Client: The target is a cupin domain-containing protein from Eubacteriales: MEVVNINDLTAQSTLASHNGCQTTCLVFEEESAIPQRTYRGMGTLQVVCGEVEMHFVNGESYTLRQGDYMPFDARVDHYVIAKENTKALLTIQEC

The starting antibody Fv is: VH: QVQLQESGPGLVAPSQSLSITCTVSGFSLTSYGVNWVRQPPGKGLEWLGMIYFAGHKLYNSALKSRLSISKDNSKSQVFLKMNSLHTDDTARYYCARNEGTHLDYWGQGTTLTVSS VL: DIVLTQSPASLSASVGETVTITCRASGNLNGDLAWYQQKQGKSPQLLVYSASNLADGVPSRFSGSGSGTQYSLKINSLQPEDFGSYYCQHQGQKSLTFGGGTKLEIK

Here is the predicted structure of the unmutated complex.
């Protein structure tokens, strides 16, 4: 195991992957996006720095800022827009 | 059945503006994004921009200052506007639906000729 | 922005031959690459998505492969209807990019 400082990451990185659970650090610039997608399970998004809008095809939208943590159903189509330069931790647990 | 259909002016003079409408059916613009792509005669495909299902937009950085994409969900229409036209903007213009990160349905395209 | 470089730019082949078209990316695509076929005078049509999944109705003689920065489209046993242009495509965070295209001519 290696200690990773999120502040040093300049690109999307998989931080952990074990038994159907994967954590990825998302790195994206202001006004860029994580394109629309689904996953096979439940997820969490934690904003380490910055601000994002998360949009779901069911019409729901959420703004997350530094320190915010949100569990969500990743099986619902979604995309994420950065409102500031952002680093966030996305964890997906396959069901 | 999913369909997309572009409509535009056909012929436009240089320095004027283009407006093209993409009318969609068989799906909701609240569930799928739409892209604009053009193809000059005898050349390859050039992406112009897109609008995500919740309304956020991305543009080709080289053309961003001249482009505007919008939509009207209730009319099932997506709009492309391009200002300050050049003869190099002569091309066939397509709209296409996003399925995730790929373009699964395309319109037939509409030809724009920019000529004095 | 990701740049996609296709090769060859054009090729000629006979009916029944097998051909391979390549697409190289300037950065890791993580398998998010699609292939399109465009026949003369027609709109592009999706052939492959997510590097290797055939779109509905696409003949099994088409296959996609690759990972990271290198991807390929293979056409086994070419048929007369396969001539035309082929494009690879990726959607990233700020843009969507097409490769420059490959024109396939049947001898």

Consultant: Every structure and effect on binding discussed here comes from computation rather than experiment.

Client: Numbering each chain sequentially, what about heavy-chain Y to P at position 52 and F to Y at position 53?

Consultant: Heavy-chain Y52 rests against target A33, P35 and Y79, and F53 against target Q36, H55, F56, V57 and Y79. Predicted affinity decreases sharply. No reliable bound arrangement emerges; proline may distort the loop, but the two swaps cannot be separated.

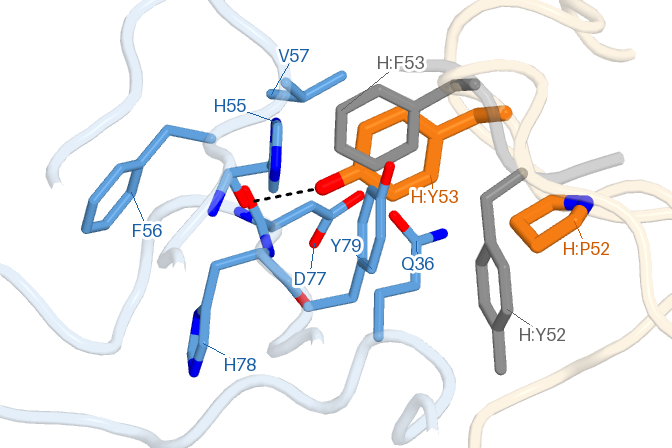
Heavy-chain Y to P at position 52 and F to Y at position 53, with old side chains gray, new ones orange and target residues, including Q36, F56 and Y79, blue. The close-ups each come from a single predicted structure, whose polar contacts are dashed; the description keeps to bonds found in a majority of the models.

Client: And heavy-chain A to M at position 54?

Consultant: The alanine touches target H55 and Y79, and its backbone hydrogen-bonds to Y79. This design is expected to be a much weaker binder. Methionine still touches both, but the backbone bond disappears, as do heavy-chain H56's hydrogen bonds to target E53 and Y79. The longer side chain probably crowds this spot.

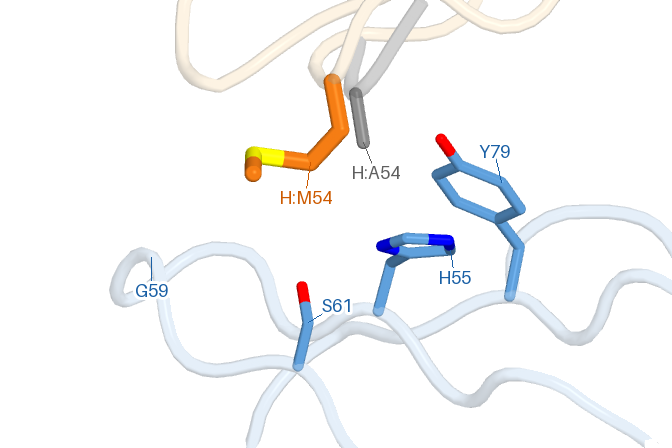
Heavy-chain A to M at position 54, beside target H55 and Y79.

Client: What about heavy-chain T to S at position 30, Y to V at 52, F to Y at 53 and A to G at 54?

Consultant: Heavy-chain T30 grazes target V57, while the other three gather around target Y79. The combination is predicted to diminish binding. Serine still grazes V57, and tyrosine adds hydrogen bonds to the target backbone at V57, D77 and H78. However, valine keeps only Y79 and glycine scarcely reaches it, so lost packing may outweigh the new bonds.

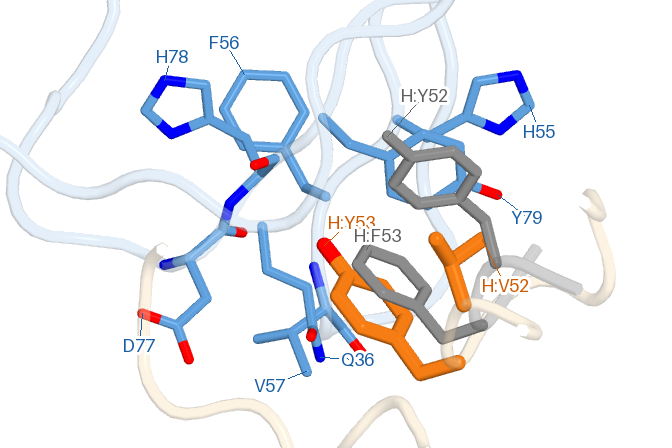
Heavy-chain Y to V at position 52 and F to Y at 53, near target V57, D77, H78 and Y79.

Client: How does light-chain D to N at position 32 fare?

Consultant: The aspartate forms a salt bridge with target R37. Predicted affinity decreases. Asparagine, similar in size but neutral, holds no lasting contact, which suggests the charge matters.

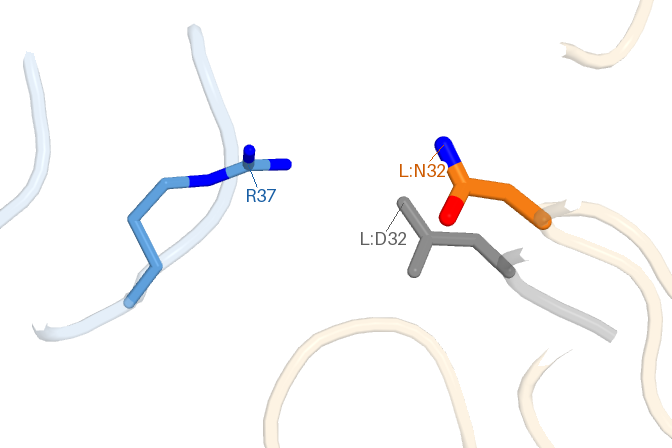
Light-chain D to N at position 32, with target R37.

Client: And heavy-chain S to F at position 31 with A to F at 54?

Consultant: The serine brushes target Q36 and V57; the alanine sits against target H55 and Y79. A far weaker binder is expected, and no dependable complex is modelled. Crowding at position 54 would fit the methionine result, though either swap could contribute.

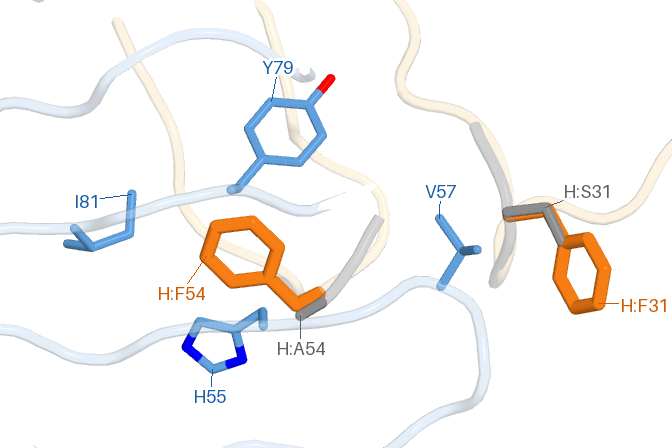
Heavy-chain S to F at position 31 and A to F at 54, near target H55, V57 and Y79.

Client: What about heavy-chain G to A at position 100?

Consultant: This CDR-H3 glycine only skims target Q36. Predicted affinity is essentially unchanged, so the starting design remains the current lead. Alanine skims the same residue, its methyl group apparently adding little.

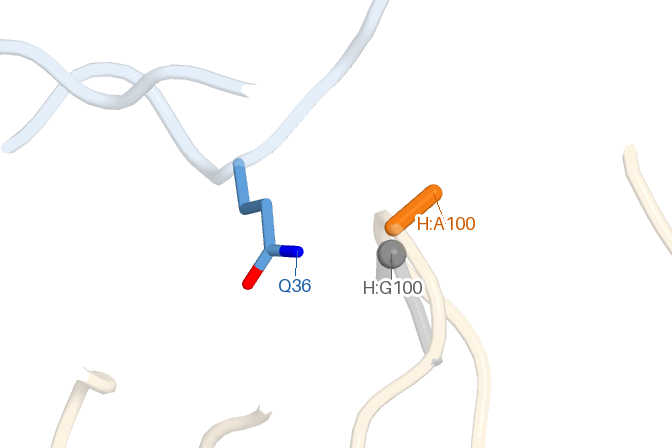
Heavy-chain G to A at position 100, beside target Q36.

Client: What happens with heavy-chain Y to E at position 52, F to I at 53 and T to N at 101, plus light-chain D to P at 32?

Consultant: The two aromatics cover the target around P35 and Y79, the threonine touches P35, and the aspartate pairs with target R37. These swaps are predicted to diminish binding greatly. There is no trustworthy pose to interpret, though removing two rings and a charge partner is plausibly costly.

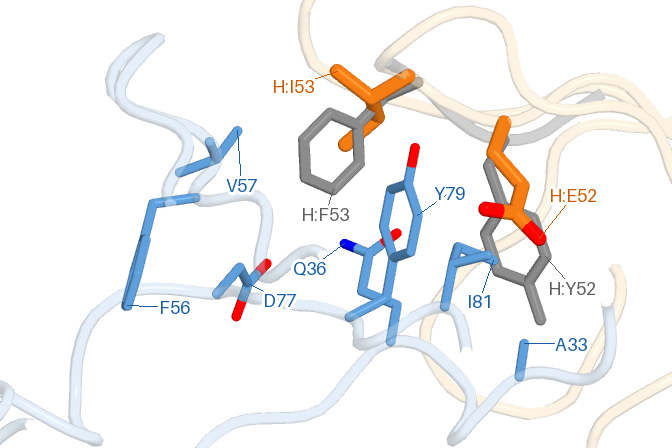
Heavy-chain Y to E at position 52 and F to I at 53, laid onto the earlier design's pose near target A33, F56 and Y79.

Client: And heavy-chain S to K at position 31 with L to R at 58?

Consultant: The serine lightly contacts target Q36 and V57, and the leucine just reaches target E31. Predicted affinity increases, making this the current lead. Lysine lies against V57, while arginine grazes target A33. Longer reach and positive charge near target acids may help, but neither swap is isolated.

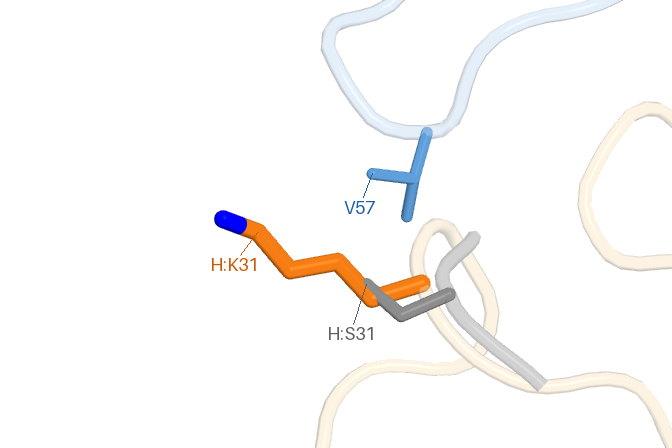
Heavy-chain S to K at position 31, beside target V57.

Client: What about heavy-chain N to E at position 98 and G to H at 100, with light-chain G to D at 31 and S to E at 95?

Consultant: The asparagine hydrogen-bonds to target Q36, the glycine skims it, and neither light-chain residue has a stable contact. This design is expected to be a stronger binder, and all four swaps enter the current lead. Histidine meets target R37 and hydrogen-bonds to target D77, and heavy-chain K31 gains a backbone bond to Q36. Heavy-chain E98 only brushes the target, and the light-chain pair stays unengaged. Histidine's reach, which alanine lacks, is a plausible but unproven explanation.

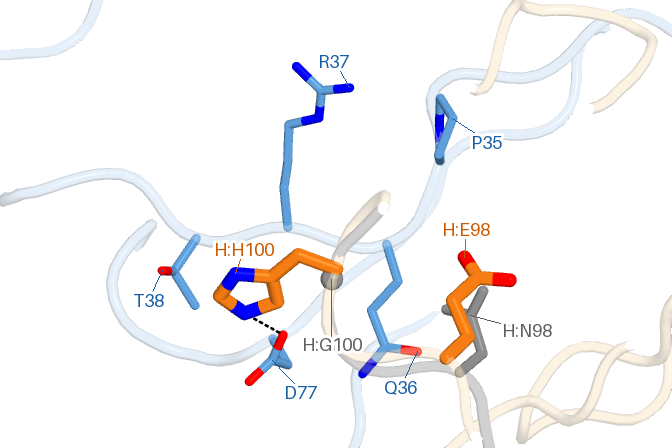
Heavy-chain N to E at position 98 and G to H at 100, near target Q36, R37 and D77.

Client: And light-chain N to F at position 30?

Consultant: The asparagine barely reaches target Q12. Predicted binding stays about level, and the swap is not kept. Phenylalanine settles against Q12, but this seemingly peripheral contact adds little.

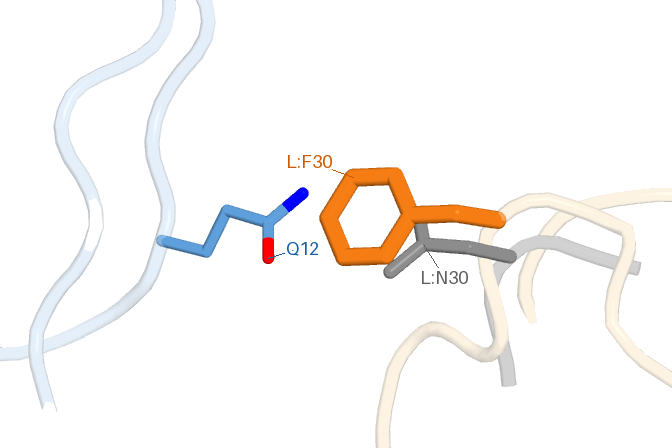
Light-chain N to F at position 30, beside target Q12.

Client: How about heavy-chain Y to F at position 52, H to K at 56, R to N at 58 and T to D at 101?

Consultant: In the current lead, the tyrosine contacts target P35 and Y79, the histidine target Y79 and I81, and the threonine P35; the arginine hydrogen-bonds to target E31's backbone. Predicted affinity decreases steeply. Lysine takes over the E31 bond, but phenylalanine trades P35 for target A33, and aspartate hardly touches P35. Uncovering that nonpolar proline may be part of the cost.

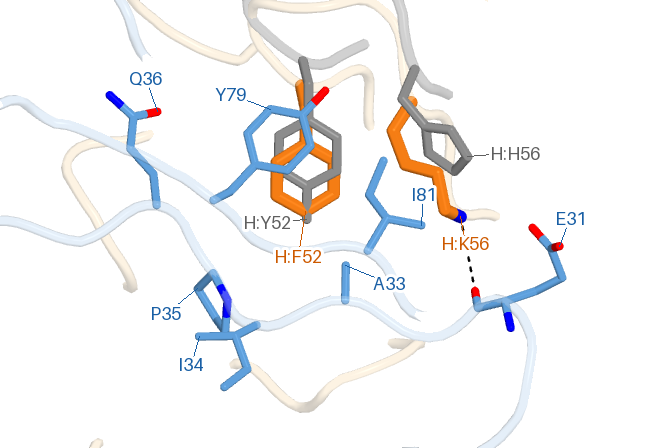
Heavy-chain Y to F at position 52 and H to K at 56, near target E31, P35 and Y79.

Client: And heavy-chain E to W at position 98 with light-chain Q to E at 93?

Consultant: Heavy-chain E98 grazes target P35 and Q36, while light-chain Q93 hydrogen-bonds to target S32 and the backbones of target V27 and A33. The pair is predicted to diminish binding severely. Tryptophan leans on P35, but the new glutamate keeps only the A33 backbone bond. Heavy-chain T101 loses P35, and light-chain D32 its salt bridge. Glutamate lacks glutamine's side-chain hydrogen-bond donor and tryptophan may displace its neighbours, so either could be responsible.

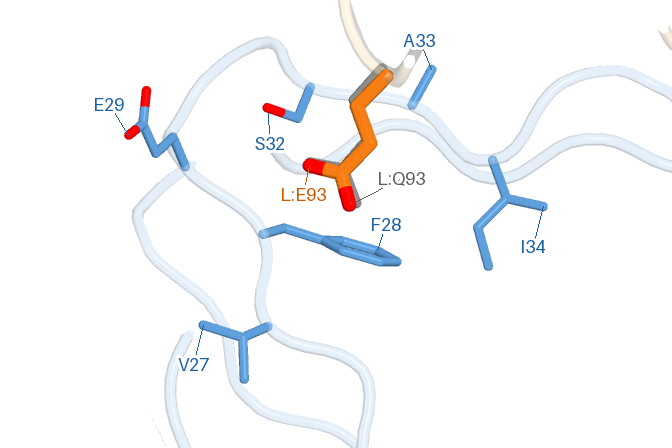
Light-chain Q to E at position 93, near target V27, S32 and A33.

Client: What about heavy-chain H to Q at position 102?

Consultant: The histidine has no persistent target contact. Predicted affinity holds steady, and the current lead stands. Glutamine makes none either, so this position probably contributes little directly.

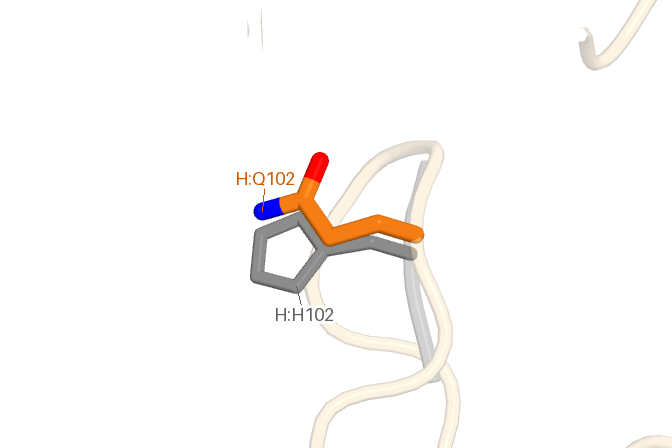
Heavy-chain H to Q at position 102, with no target residue close enough to draw.

Client: And heavy-chain K to I at position 31, F to L at 53, A to L at 54 and R to Y at 58?

Consultant: The lysine and arginine make hydrogen bonds with target Q36 and E31 respectively, while the middle pair contacts the target around H55 and Y79. This is expected to be a much weaker binder. Without a credible pose the cause is uncertain, although it again enlarges position 54 and removes the ring at 53.

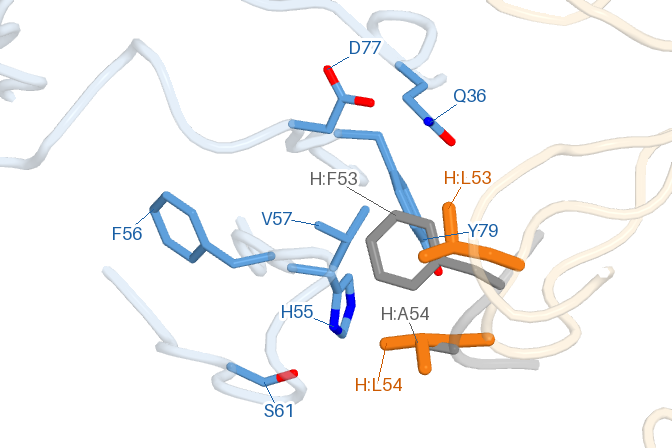
Heavy-chain F to L at position 53 and A to L at 54, near target H55, F56 and Y79.

Client: How does heavy-chain K to Y at position 31 do?

Consultant: The lysine bonds to target Q36 through its backbone. No real change in affinity is predicted, so lysine stays. Tyrosine retains that bond and rests on target V57, suggesting that positive charge is not essential here.

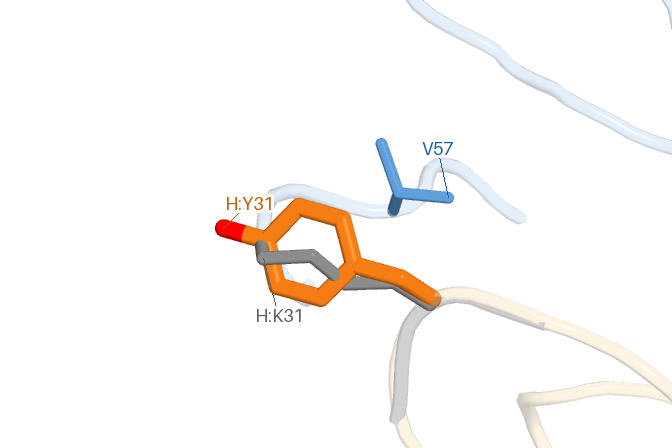
Heavy-chain K to Y at position 31, beside target V57.

Client: And heavy-chain F to R at position 53?

Consultant: The ring nestles among target Q36, H55, F56, V57 and Y79. Predicted affinity decreases dramatically. Arginine hydrogen-bonds to Q36 and the H55 backbone and still touches V57 and Y79, but loses F56. Polar bonds apparently cannot replace a flat hydrophobic ring in this aromatic-rich patch.

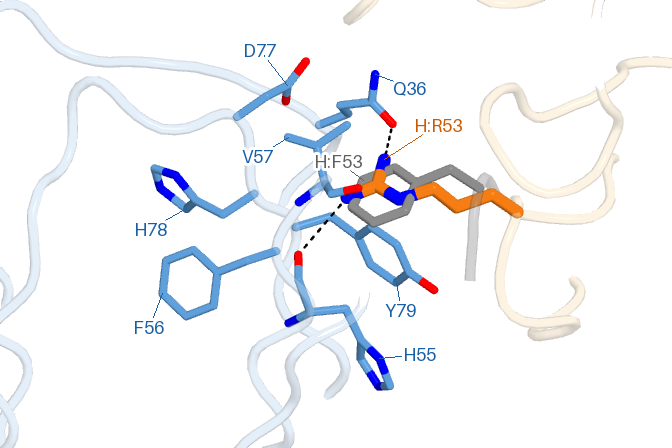
Heavy-chain F to R at position 53, among target Q36, H55, F56, V57 and Y79.

Client: What about heavy-chain H to P at position 56 with E to N at 98?

Consultant: The histidine lies against target Y79 and I81, and the glutamate skims target P35 and Q36. The swaps are predicted to diminish binding greatly. Proline keeps only Y79, asparagine grazes Q36, and heavy-chain K31 loses its backbone bond. Proline may reshape CDR-H2, though its share is unknown.

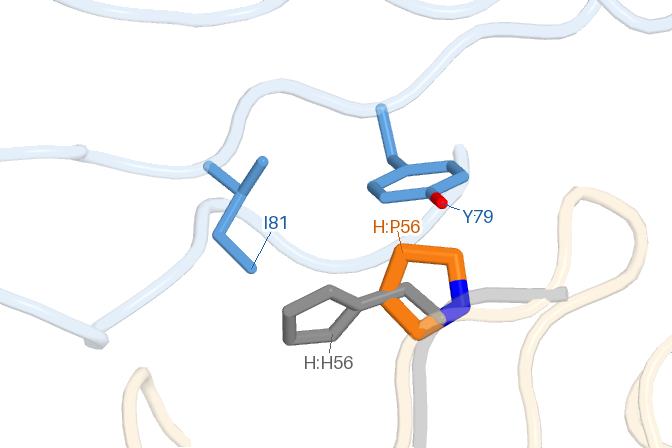
Heavy-chain H to P at position 56, beside target Y79 and I81.

Client: And heavy-chain R to M at position 58?

Consultant: The arginine hydrogen-bonds to target E31's backbone. This swap is predicted to boost binding and joins the current lead. Methionine lies along target S32 and A33, and heavy-chain A54 regains its backbone bond to target Y79, although light-chain Q93 loses its bond to S32. A flexible nonpolar side chain probably fits this strand better.

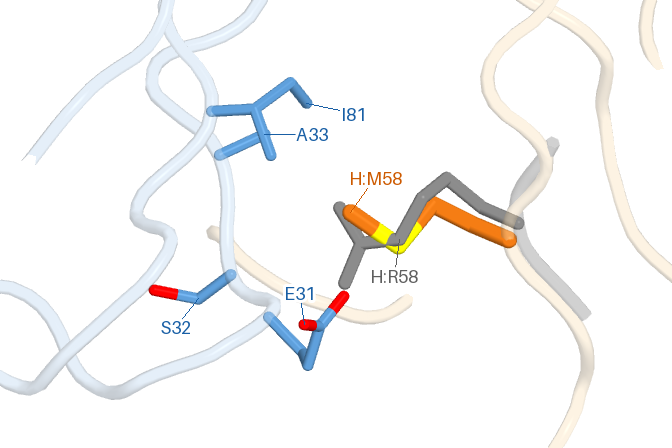
Heavy-chain R to M at position 58, near target E31, S32 and A33.

Client: Which design is best overall?

Consultant: That one, which is expected to be a far stronger binder than the start. It carries heavy-chain K31, M58, E98 and H100, plus light-chain D31 and E95: VH: QVQLQESGPGLVAPSQSLSITCTVSGFSLTKYGVNWVRQPPGKGLEWLGMIYFAGHKMYNSALKSRLSISKDNSKSQVFLKMNSLHTDDTARYYCAREEHTHLDYWGQGTTLTVSS VL: DIVLTQSPASLSASVGETVTITCRASGNLNDDLAWYQQKQGKSPQLLVYSASNLADGVPSRFSGSGSGTQYSLKINSLQPEDFGSYYCQHQGQKELTFGGGTKLEIK

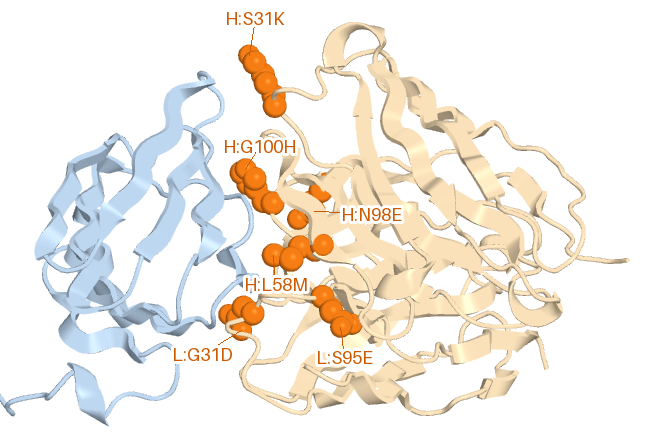
The whole final complex, with the target pale blue, the binder pale orange and side chains that differ from the start as orange spheres.

Client: So what does this target want from a binder?

Consultant: The predictions favor close CDR-H2 packing around target Y79: aromatic heavy-chain Y52 and F53, a small A54, and H56 reaching target I81. Single swaps support positions 53 and 54 most directly. They also favor flexible, nonpolar heavy-chain M58 along target S32 and A33, and negatively charged light-chain D32, although its salt bridge to target R37 is not among the final contacts.

With less certainty, they favor heavy-chain H100 bonding to target D77, heavy-chain T101 covering target P35, and light-chain Q93 donating a hydrogen bond to the target backbone. Heavy-chain position 31 accepts lysine or tyrosine. Light-chain Q91 on target P35 and light-chain K94 paired with target E29 complete the interface but are never varied.

The predictions argue against bulk at heavy-chain position 54, arginine at 53 and, tentatively, proline in that loop. New hydrogen bonds do not appear to repay lost packing there.